The starting design is a nanobody directed at an AMP-binding enzyme C-terminal domain-containing protein from Paenibacillaceae. All structures and outcomes described here come from computation, not from experiment.

Target sequence: MMVIDSAVIGLSLPCEGERLVACVVLRDGGSLDLAQLQAFCEPSLARYKWPTQLFILDSLPRTVVDKVDKKQLRKQLFNLIPKS

Starting nanobody: QVQLVESGGGLVQAGGSLRLSCAVSGRTSGTSIYGWFRQAPGKEREFVAGIRASNGRTYVADSAKGRFTISRDNAKNSVYLQMDSLKPEDTALYYCAAGSRLVRYPGRINLFVDYWGQGTQVTVSS

Computed backbone of the complex, before any changes:
């Protein structure tokens, strides 16, 4: 199995509404692109729920209770998103 | 708190080689990745290479692949950037960096940096 950790977050962008972004941690030597991720979503999710951008991280930030810190993740990724 | 001190910069002719060193001191708990960034005049600081502290896995930006190698010597608390086949476009201030998280996305690698060094100048003449 290639993906060892994951999260999906929404980013609120100016004049765009919310963009869904997938963040995944891969096993060493693994690869994943957006098309592959979306193909995985197709049988289970309506298209408007599909992530439209993918980031591969070496780890996900965690809160003190060991759940994904989505607030920190949004902050870190906001400036990496291409603005329309 | 982590302190990073770069050395090894200088003037070198195109096609030549240079090795940058980064001495790491201070409390390193919480630091996952050491790396190198560079900033040429008029350009944004960009990621060059990184190495994960826990397992030594390396990441190299496309512009440097096959030419630059990052390594780490745990006994000396040092991180190295071996730069081979240098080109004039490699001219920049090179910064050692320590951070918590590396991210990849199409055409890009980046590091969320917690600590920066002061920089060492690399100048490649044609």
């Amino acid at each position: 199995m290639m993906v060892i950790d994951s999260a999906v977050i929404g980013l609120s962008l100016p004049c765009e509404g919310e963009r869904l972004v997938a963040c995944v941690v891969l096993r060493d030597g693994g690869s994943l692109d957006l098309a592959q991720l979306q193909a995985f979503c197709e049988p289970s999710l309506a298209r408007y729920k599909w992530p439209t951008q993918l980031f591969i991280l070496d780890s996900l930030p965690r809160t003190v209770v060991d759940k994904v810190d989505k607030k920190q993740l949004r902050k870190q990724l906001f400036n990496l998103i291409p603005k329309s | 708190q982590v302190q990073l001190v770069e050395s090894g910069g200088g003037l070198v002719q195109a096609g030549g080689s240079l090795r940058l060193s980064c001495a790491v001191s201070g409390r390193t708990s919480g630091t996952s990745i050491y790396g190198w960034f560079r900033q040429a005049p008029g350009k944004e600081r960009e990621f060059v290479a990184g190495i994960r502290a826990s397992n030594g896995r390396t990441y190299v930006a496309d512009s440097a692949k096959g030419r630059f190698t990052i390594s780490r010597d745990n006994a000396k608390n040092s991180v190295y950037l071996q730069m081979d086949s240098l080109k004039p476009e490699d001219t920049a201030l090179y910064y050692c960096a320590a951070g918590s998280r590396l991210v990849r996305y199409p055409g890009r690698i980046n590091l969320f940096v917690d600590y920066w060094g002061q920089g060492t100048q690399v100048t490649v003449s044609s």

Residues are numbered sequentially along each chain, not by an antibody scheme. The nanobody binds mainly through CDR3, whose Leu102 and Arg104 form backbone hydrogen bonds with target Asp58 and Ile56. Binder Val103, Tyr105 and Phe112 cover a largely hydrophobic surface made of the target's strand residues Phe55 and Leu57 and helix residues Gln76 and Leu80. Binder Arg101 lies along target Leu57, Ser59 and Pro61 and hydrogen-bonds to Ser59 and Gln76. From CDR2, Arg57 forms a salt bridge with target Asp28.

The first trial makes the CDR3 change Pro106→Gly, and predicted affinity is higher. Proline only grazes target Leu54, glycine makes no lasting contact, and binder Arg101 loses its bond to target Ser59. The contacts do not explain the gain, though a freer backbone may help the loop settle. This design becomes the parent sequence, the one on which further changes are made and judged.

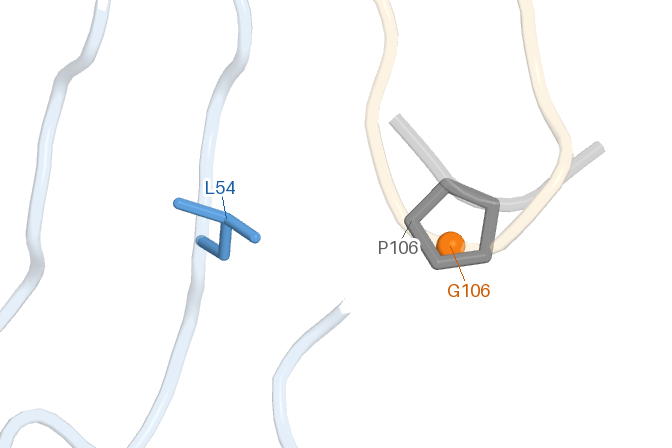
Pro106→Gly near target Leu54, with the old side chain in gray, the new in orange and target residues in blue. Dashes in these pictures mark polar contacts in a single prediction; the text follows the consensus of the predictions, so the two can differ.

Gly106→Asp, at the same position, is predicted to be neutral. Aspartate gains a hydrogen bond to target Gln53 while binder Arg101 loses one to target Gln76, so the two may cancel. Glycine stays.

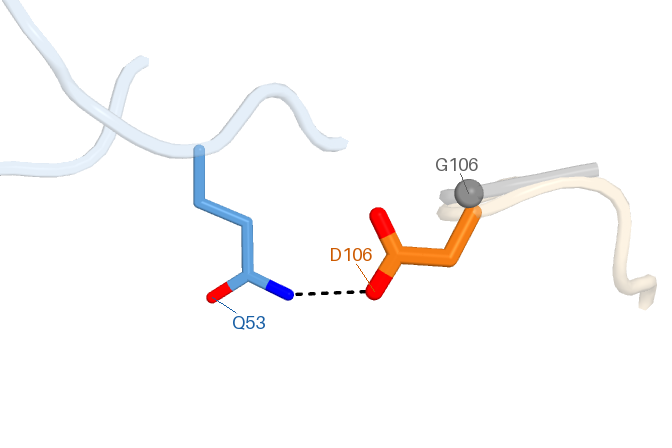
Gly106→Asp with target Gln53.

For Val103→Ala in CDR3, the predicted effect is negative. Valine rests against target Phe55, Leu57 and Leu80, whereas alanine only brushes these and Ile56. The smaller side chain probably leaves the hydrophobic patch underfilled, and valine is kept.

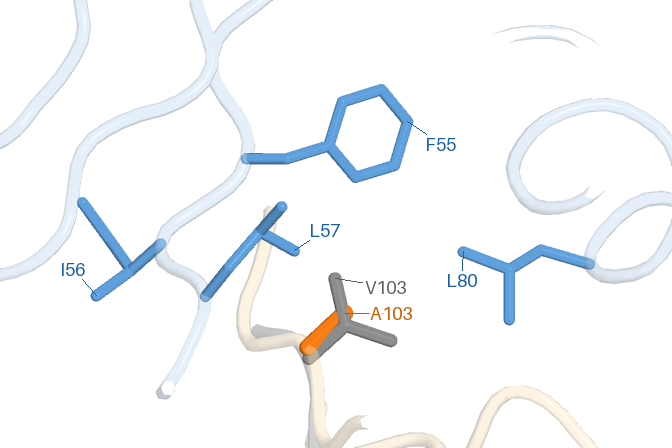
Val103→Ala among target Phe55, Ile56, Leu57 and Leu80.

The next trial combines Arg57→Lys, Arg101→Ser and Leu102→Phe, and is predicted to be beneficial. Lys57 lacks the salt bridge to target Asp28. Ser101 trades arginine's contacts with target Ser59, Pro61 and Gln76 for a hydrogen bond to the Asp58 backbone, and Phe102 keeps part of leucine's backbone bonding to Asp58. Farther along CDR3, Phe112 reaches target Leu73, and Val113 and Asp114 bond to target Gln76. The loop seems to sit closer to the helix, though this trial cannot credit any one change. All three enter the parent sequence.

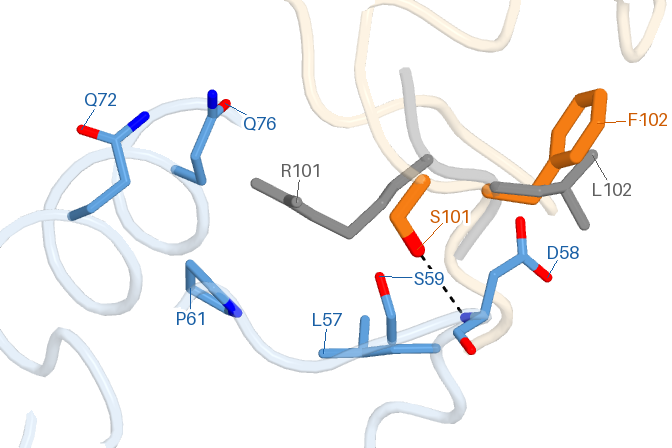
Arg101→Ser and Leu102→Phe near target Asp58, Ser59, Pro61 and Gln76.

With Ser32→Asn, Ser101→Arg and Phe112→Leu together, predicted affinity is much lower. Position 32, in CDR1, has no persistent contact as either residue. Arg101 bonds to target Ser59 and lies against Pro61 instead of bonding to Asp58. Leu112 keeps target Gln76, Leu77 and Leu80 but misses Leu57 and Leu73, and the backbone of binder Val113 releases Gln76. None of these changes is kept.

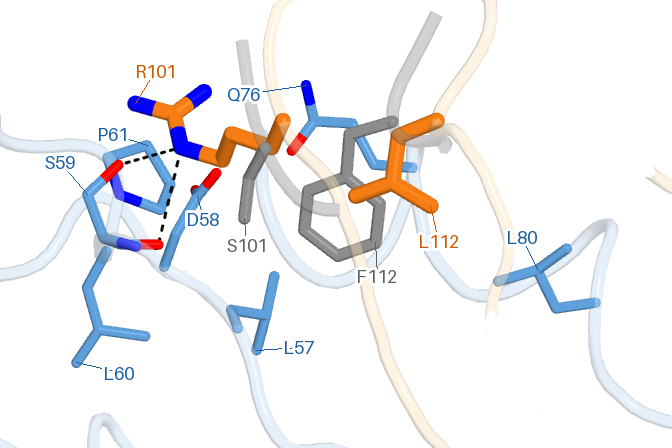
Phe112→Leu and Ser101→Arg with target Leu57, Ser59, Pro61, Gln76 and Leu80.

Ser101→Arg alone is predicted to be deleterious. Arginine again exchanges the bond to target Asp58 for contacts with Ser59 and Pro61. Meanwhile binder Phe112 loses target Leu73, and binder Val113 and Asp114 lose Gln76. In this parent sequence serine, which is retained, appears to let the far end of CDR3 approach the helix.

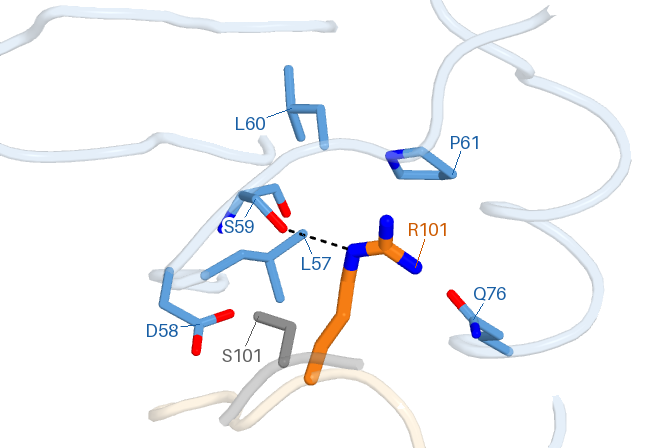
Ser101→Arg beside target Asp58, Ser59 and Pro61.

The CDR3 changes Gly99→Ser, Ser101→Arg and Arg104→Glu have a strongly negative predicted effect. Before them, Gly99 has no regular contact, Ser101 bonds to target Asp58 and Arg104 pairs with target Ile56. Afterwards the nanobody cannot be placed reliably, so contacts offer no explanation. The drop exceeds that for Arg101 alone, implicating one or both of the other changes, and the set is discarded.

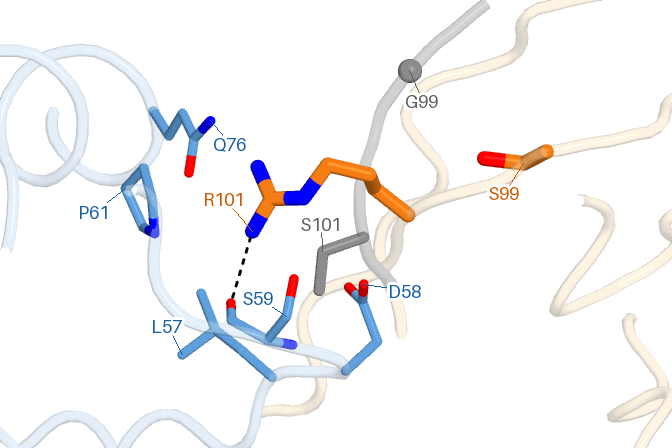
Ser101→Arg and Gly99→Ser near target Leu57, Asp58, Ser59 and Gln76.

Phe112→Leu by itself gives lower predicted affinity. The aromatic ring spans target Leu57, Leu73, Gln76, Leu77 and Leu80, while leucine reaches only Gln76 and Leu80. Binder Val113 also loses its backbone bond to Gln76. This broad surface seems to need more than a smaller aliphatic group can cover, so phenylalanine remains.

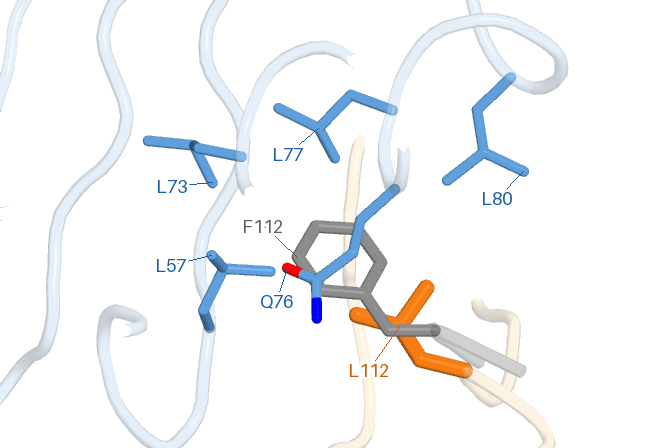
Phe112→Leu against target Leu57, Leu73, Gln76, Leu77 and Leu80.

Pairing Ser101→Arg with Phe112→Leu is predicted to be deleterious, and the parent sequence stands. Arg101 turns to target Ser59 and Pro61, Leu112 misses target Leu57 and Leu73, and binder Val103 and Val113 lose Leu80 and Gln76, respectively. The decline is milder than when Ser32→Asn accompanied this pair, suggesting that Asn32 carries a cost the contacts do not reveal.

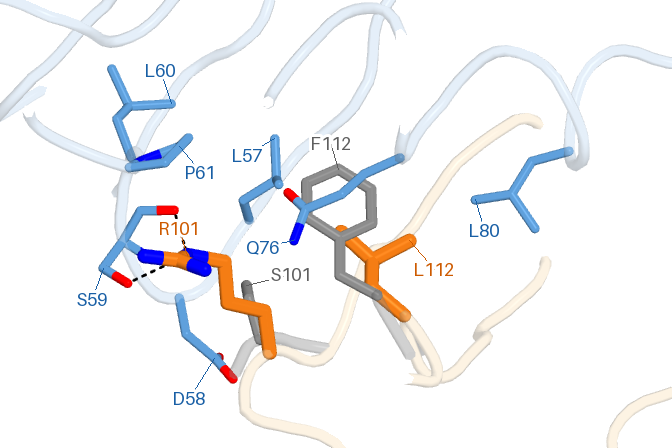
Phe112→Leu and Ser101→Arg with target Leu57, Ser59, Pro61, Gln76 and Leu80.

For Ser101→Leu, predicted affinity is far lower. Serine's hydroxyl can bond to the target's Asp58 backbone, whereas the leucine variant has no dependable binding geometry. Serine and arginine both find hydrogen-bond partners here, so a purely nonpolar side chain may be a poor match. Leucine is dropped.

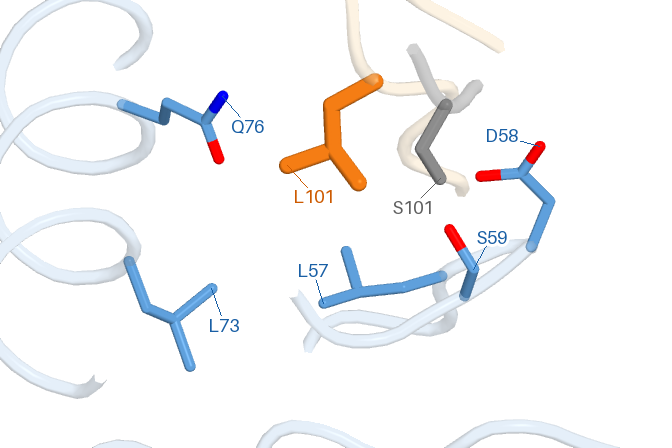
Ser101→Leu near target Leu57, Asp58, Ser59, Leu73 and Gln76.

Ile33→His in CDR1, made with Ser101→Arg, has a positive predicted effect. Isoleucine only skims target Asp58, but histidine hydrogen-bonds to it. Binder Arg52 gains contact with Asp58 and a bond to its backbone, and binder Lys57 forms a salt bridge to target Asp28. Arg101 bonds to target Ser59 and Gln76 and leans on Pro61. In exchange, binder Phe112 gives up target Leu73 and Leu77, and Val113 gives up Gln76. Since Arg101 alone is unfavorable in the same parent sequence, His33 probably makes the difference, by itself or in concert with arginine. Both changes are carried forward.

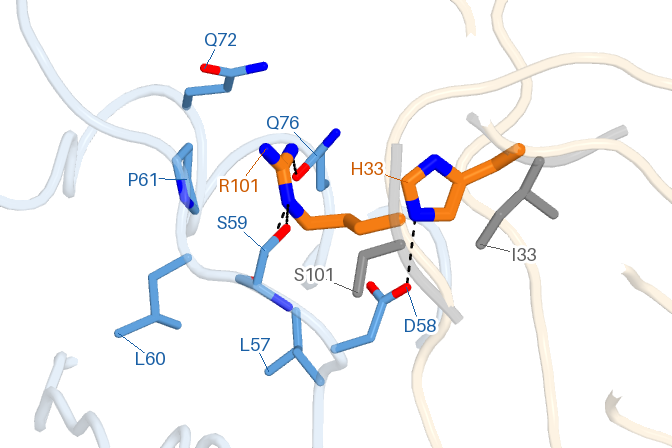
Ser101→Arg and Ile33→His around target Asp58, Ser59, Pro61 and Gln76.

Ser100→Ala, Phe102→Leu and Phe112→Leu, all in CDR3, are together predicted to be strongly deleterious. Ala100 cannot make serine's hydrogen bond to target Gln76. Leu102 keeps the backbone bonds to target Asp58 but not the ring's packing, and Leu112 retains Gln76 while losing Leu57 and Leu80. Binder Arg52 also loosens from Asp58, and Asn110 from Leu80. The losses are too widespread to assign to one change, and none is adopted.

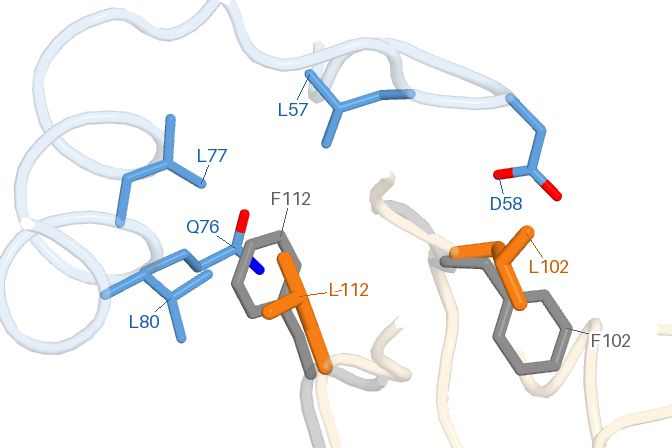
Phe112→Leu and Phe102→Leu with target Leu57, Asp58, Gln76 and Leu80.

Another trial brings together Arg52→Asn, Asn110→Val and Phe112→His, with a large negative predicted effect. In CDR2, Asn52 offers target Asp58 a hydrogen bond in place of arginine's salt bridge, backbone bond and packing. Val110 touches target Leu80 as asparagine does, while the more polar His112 keeps only Gln76. Binder Arg101 gains some contact with Gln76, but the lost charge pairing and hydrophobic cover plausibly outweigh it. The parent sequence is unchanged.

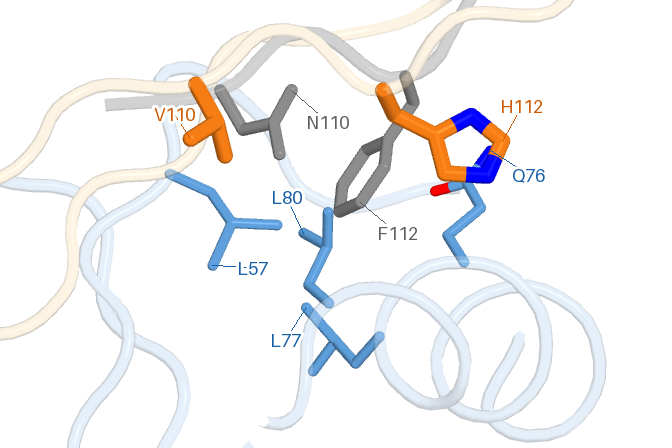
Phe112→His and Asn110→Val near target Leu57, Gln76, Leu77 and Leu80.

Gly106→Asp, tried in the current parent sequence, leaves predicted affinity about the same. Aspartate again bonds to target Gln53, where glycine has no partner. Such a peripheral bond may do little more than replace one to water, and glycine is retained.

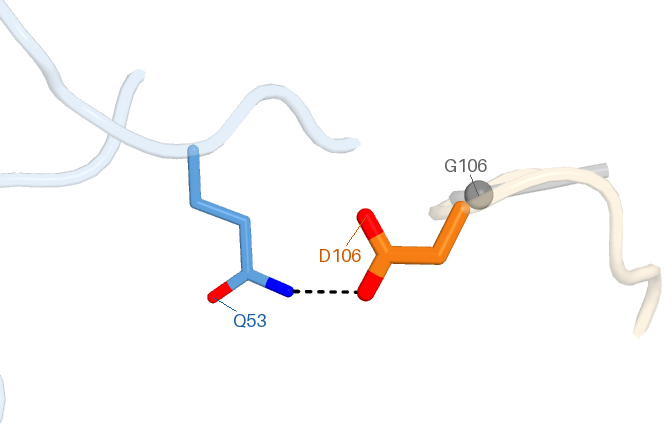
Gly106→Asp beside target Gln53.

Predicted affinity is much lower with Thr31→Val, Ala53→Val and Phe112→Leu. Binder positions 31 and 53, in CDR1 and CDR2, make no sustained contact before or after. Leu112 loses target Leu57, binder Arg52 loses its packing and backbone bond with target Asp58, and binder Asn110 leaves target Leu80. The valines might disturb their loops, but their share cannot be separated from that of leucine. All three are set aside.

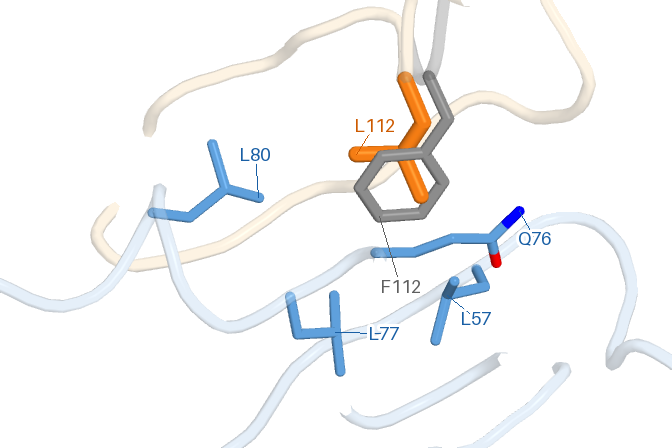
Phe112→Leu with target Leu57, Gln76, Leu77 and Leu80.

Phe102→Leu on its own is predicted to be deleterious. The backbone bonds to target Asp58 survive, but the side-chain packing against it goes. Binder Arg52 loses its own packing and backbone bond there, and Ser100 loses target Gln76. The ring, which is kept, appears both to cover Asp58 and to steady neighboring binder residues.

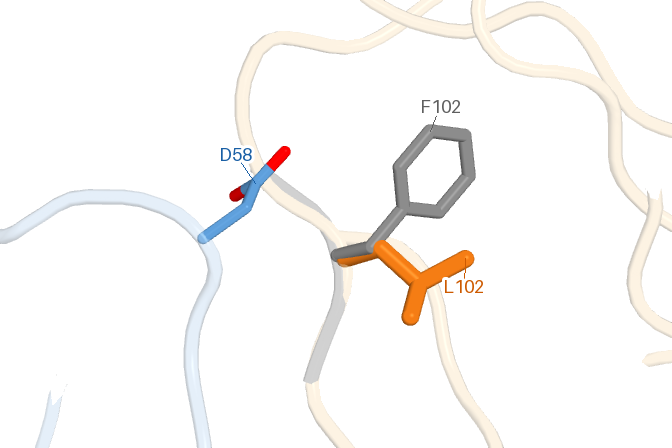
Phe102→Leu at target Asp58.

The predicted effect of Arg104→Gln is neutral. Glutamine gives up arginine's packing against target Ile56 but preserves the backbone hydrogen bond, suggesting that the main chain matters most here. Arginine stays.

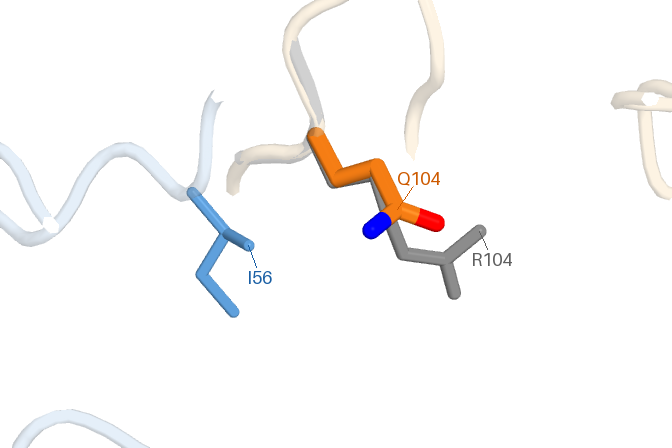
Arg104→Gln alongside target Ile56.

Ser100→Gln likewise makes little difference to predicted affinity. The hydrogen bond moves from target Gln76 to Gln72, a turn away on the helix, and either partner seems to serve. Serine remains.

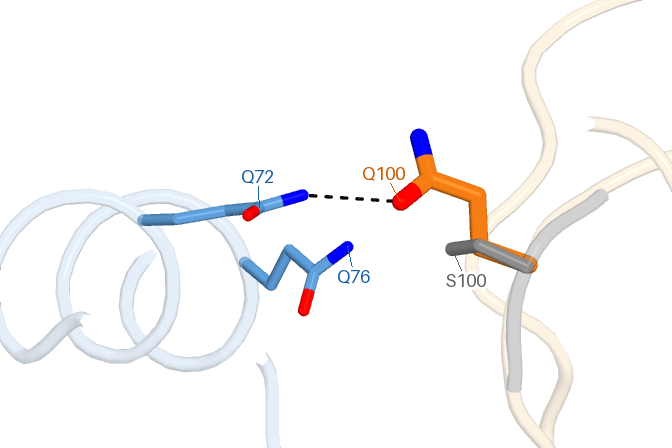
Ser100→Gln with target Gln72 and Gln76.

Ser100→Gly, Phe102→Val and Tyr105→His together give sharply lower predicted affinity. Gly100 has no bond to target Gln76, and Val102 keeps only the backbone bonds to target Asp58. His105 still meets target Phe55 and gains a bond to Gln53, but loses tyrosine's contact with Leu80. Binder Arg52 also loses its bond to the Asp58 backbone. Any of these losses may contribute, and the changes are not kept.

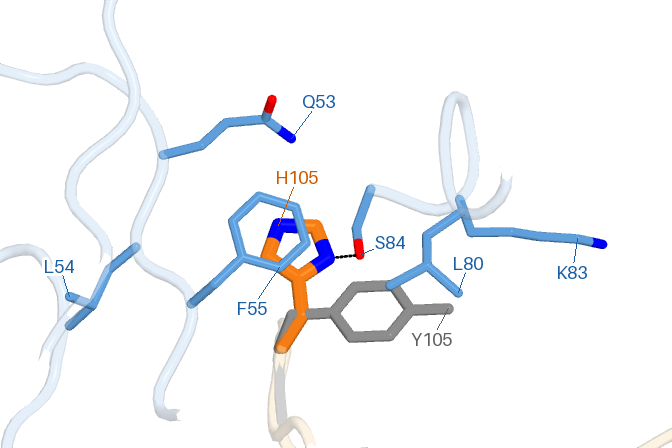
Tyr105→His near target Gln53, Phe55 and Leu80.

The best design overall is therefore the parent sequence formed by Ile33→His and Ser101→Arg. It differs from the start by Ile33→His, Arg57→Lys, Leu102→Phe and Pro106→Gly, with position 101 back at arginine. Its predicted affinity is far higher than the starting design's, and its modelled interface is moderately confident.

Final nanobody: QVQLVESGGGLVQAGGSLRLSCAVSGRTSGTSHYGWFRQAPGKEREFVAGIRASNGKTYVADSAKGRFTISRDNAKNSVYLQMDSLKPEDTALYYCAAGSRFVRYGGRINLFVDYWGQGTQVTVSS

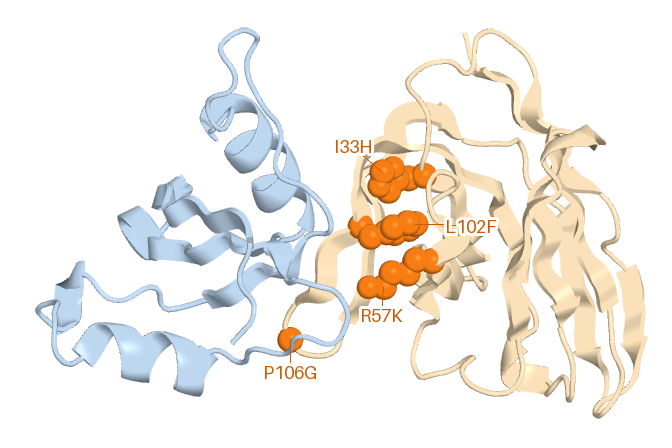
The whole final complex, with the target in pale blue, the binder in pale orange and side chains that differ from the start as orange spheres.

Against this target, the predictions favor a CDR3 that bonds through its backbone to target Ile56 and Asp58 while covering the hydrophobic surface around Phe55, Leu57 and Leu80. Binder Val103 and Phe112 have the clearest support for that cover, with Tyr105 alongside. Target Asp58 is best surrounded by a hydrogen-bonding histidine at binder position 33, a positive arginine at 52 and an aromatic ring at 102. Position 101 favors a polar side chain, with serine preferred over arginine alongside Ile33, and arginine working well alongside His33. Position 100 accepts serine or glutamine, 104 arginine or glutamine, and 106 glycine or aspartate. The predictions disfavor smaller side chains at 102, 103 and 112, leucine at 101, and the original proline at 106.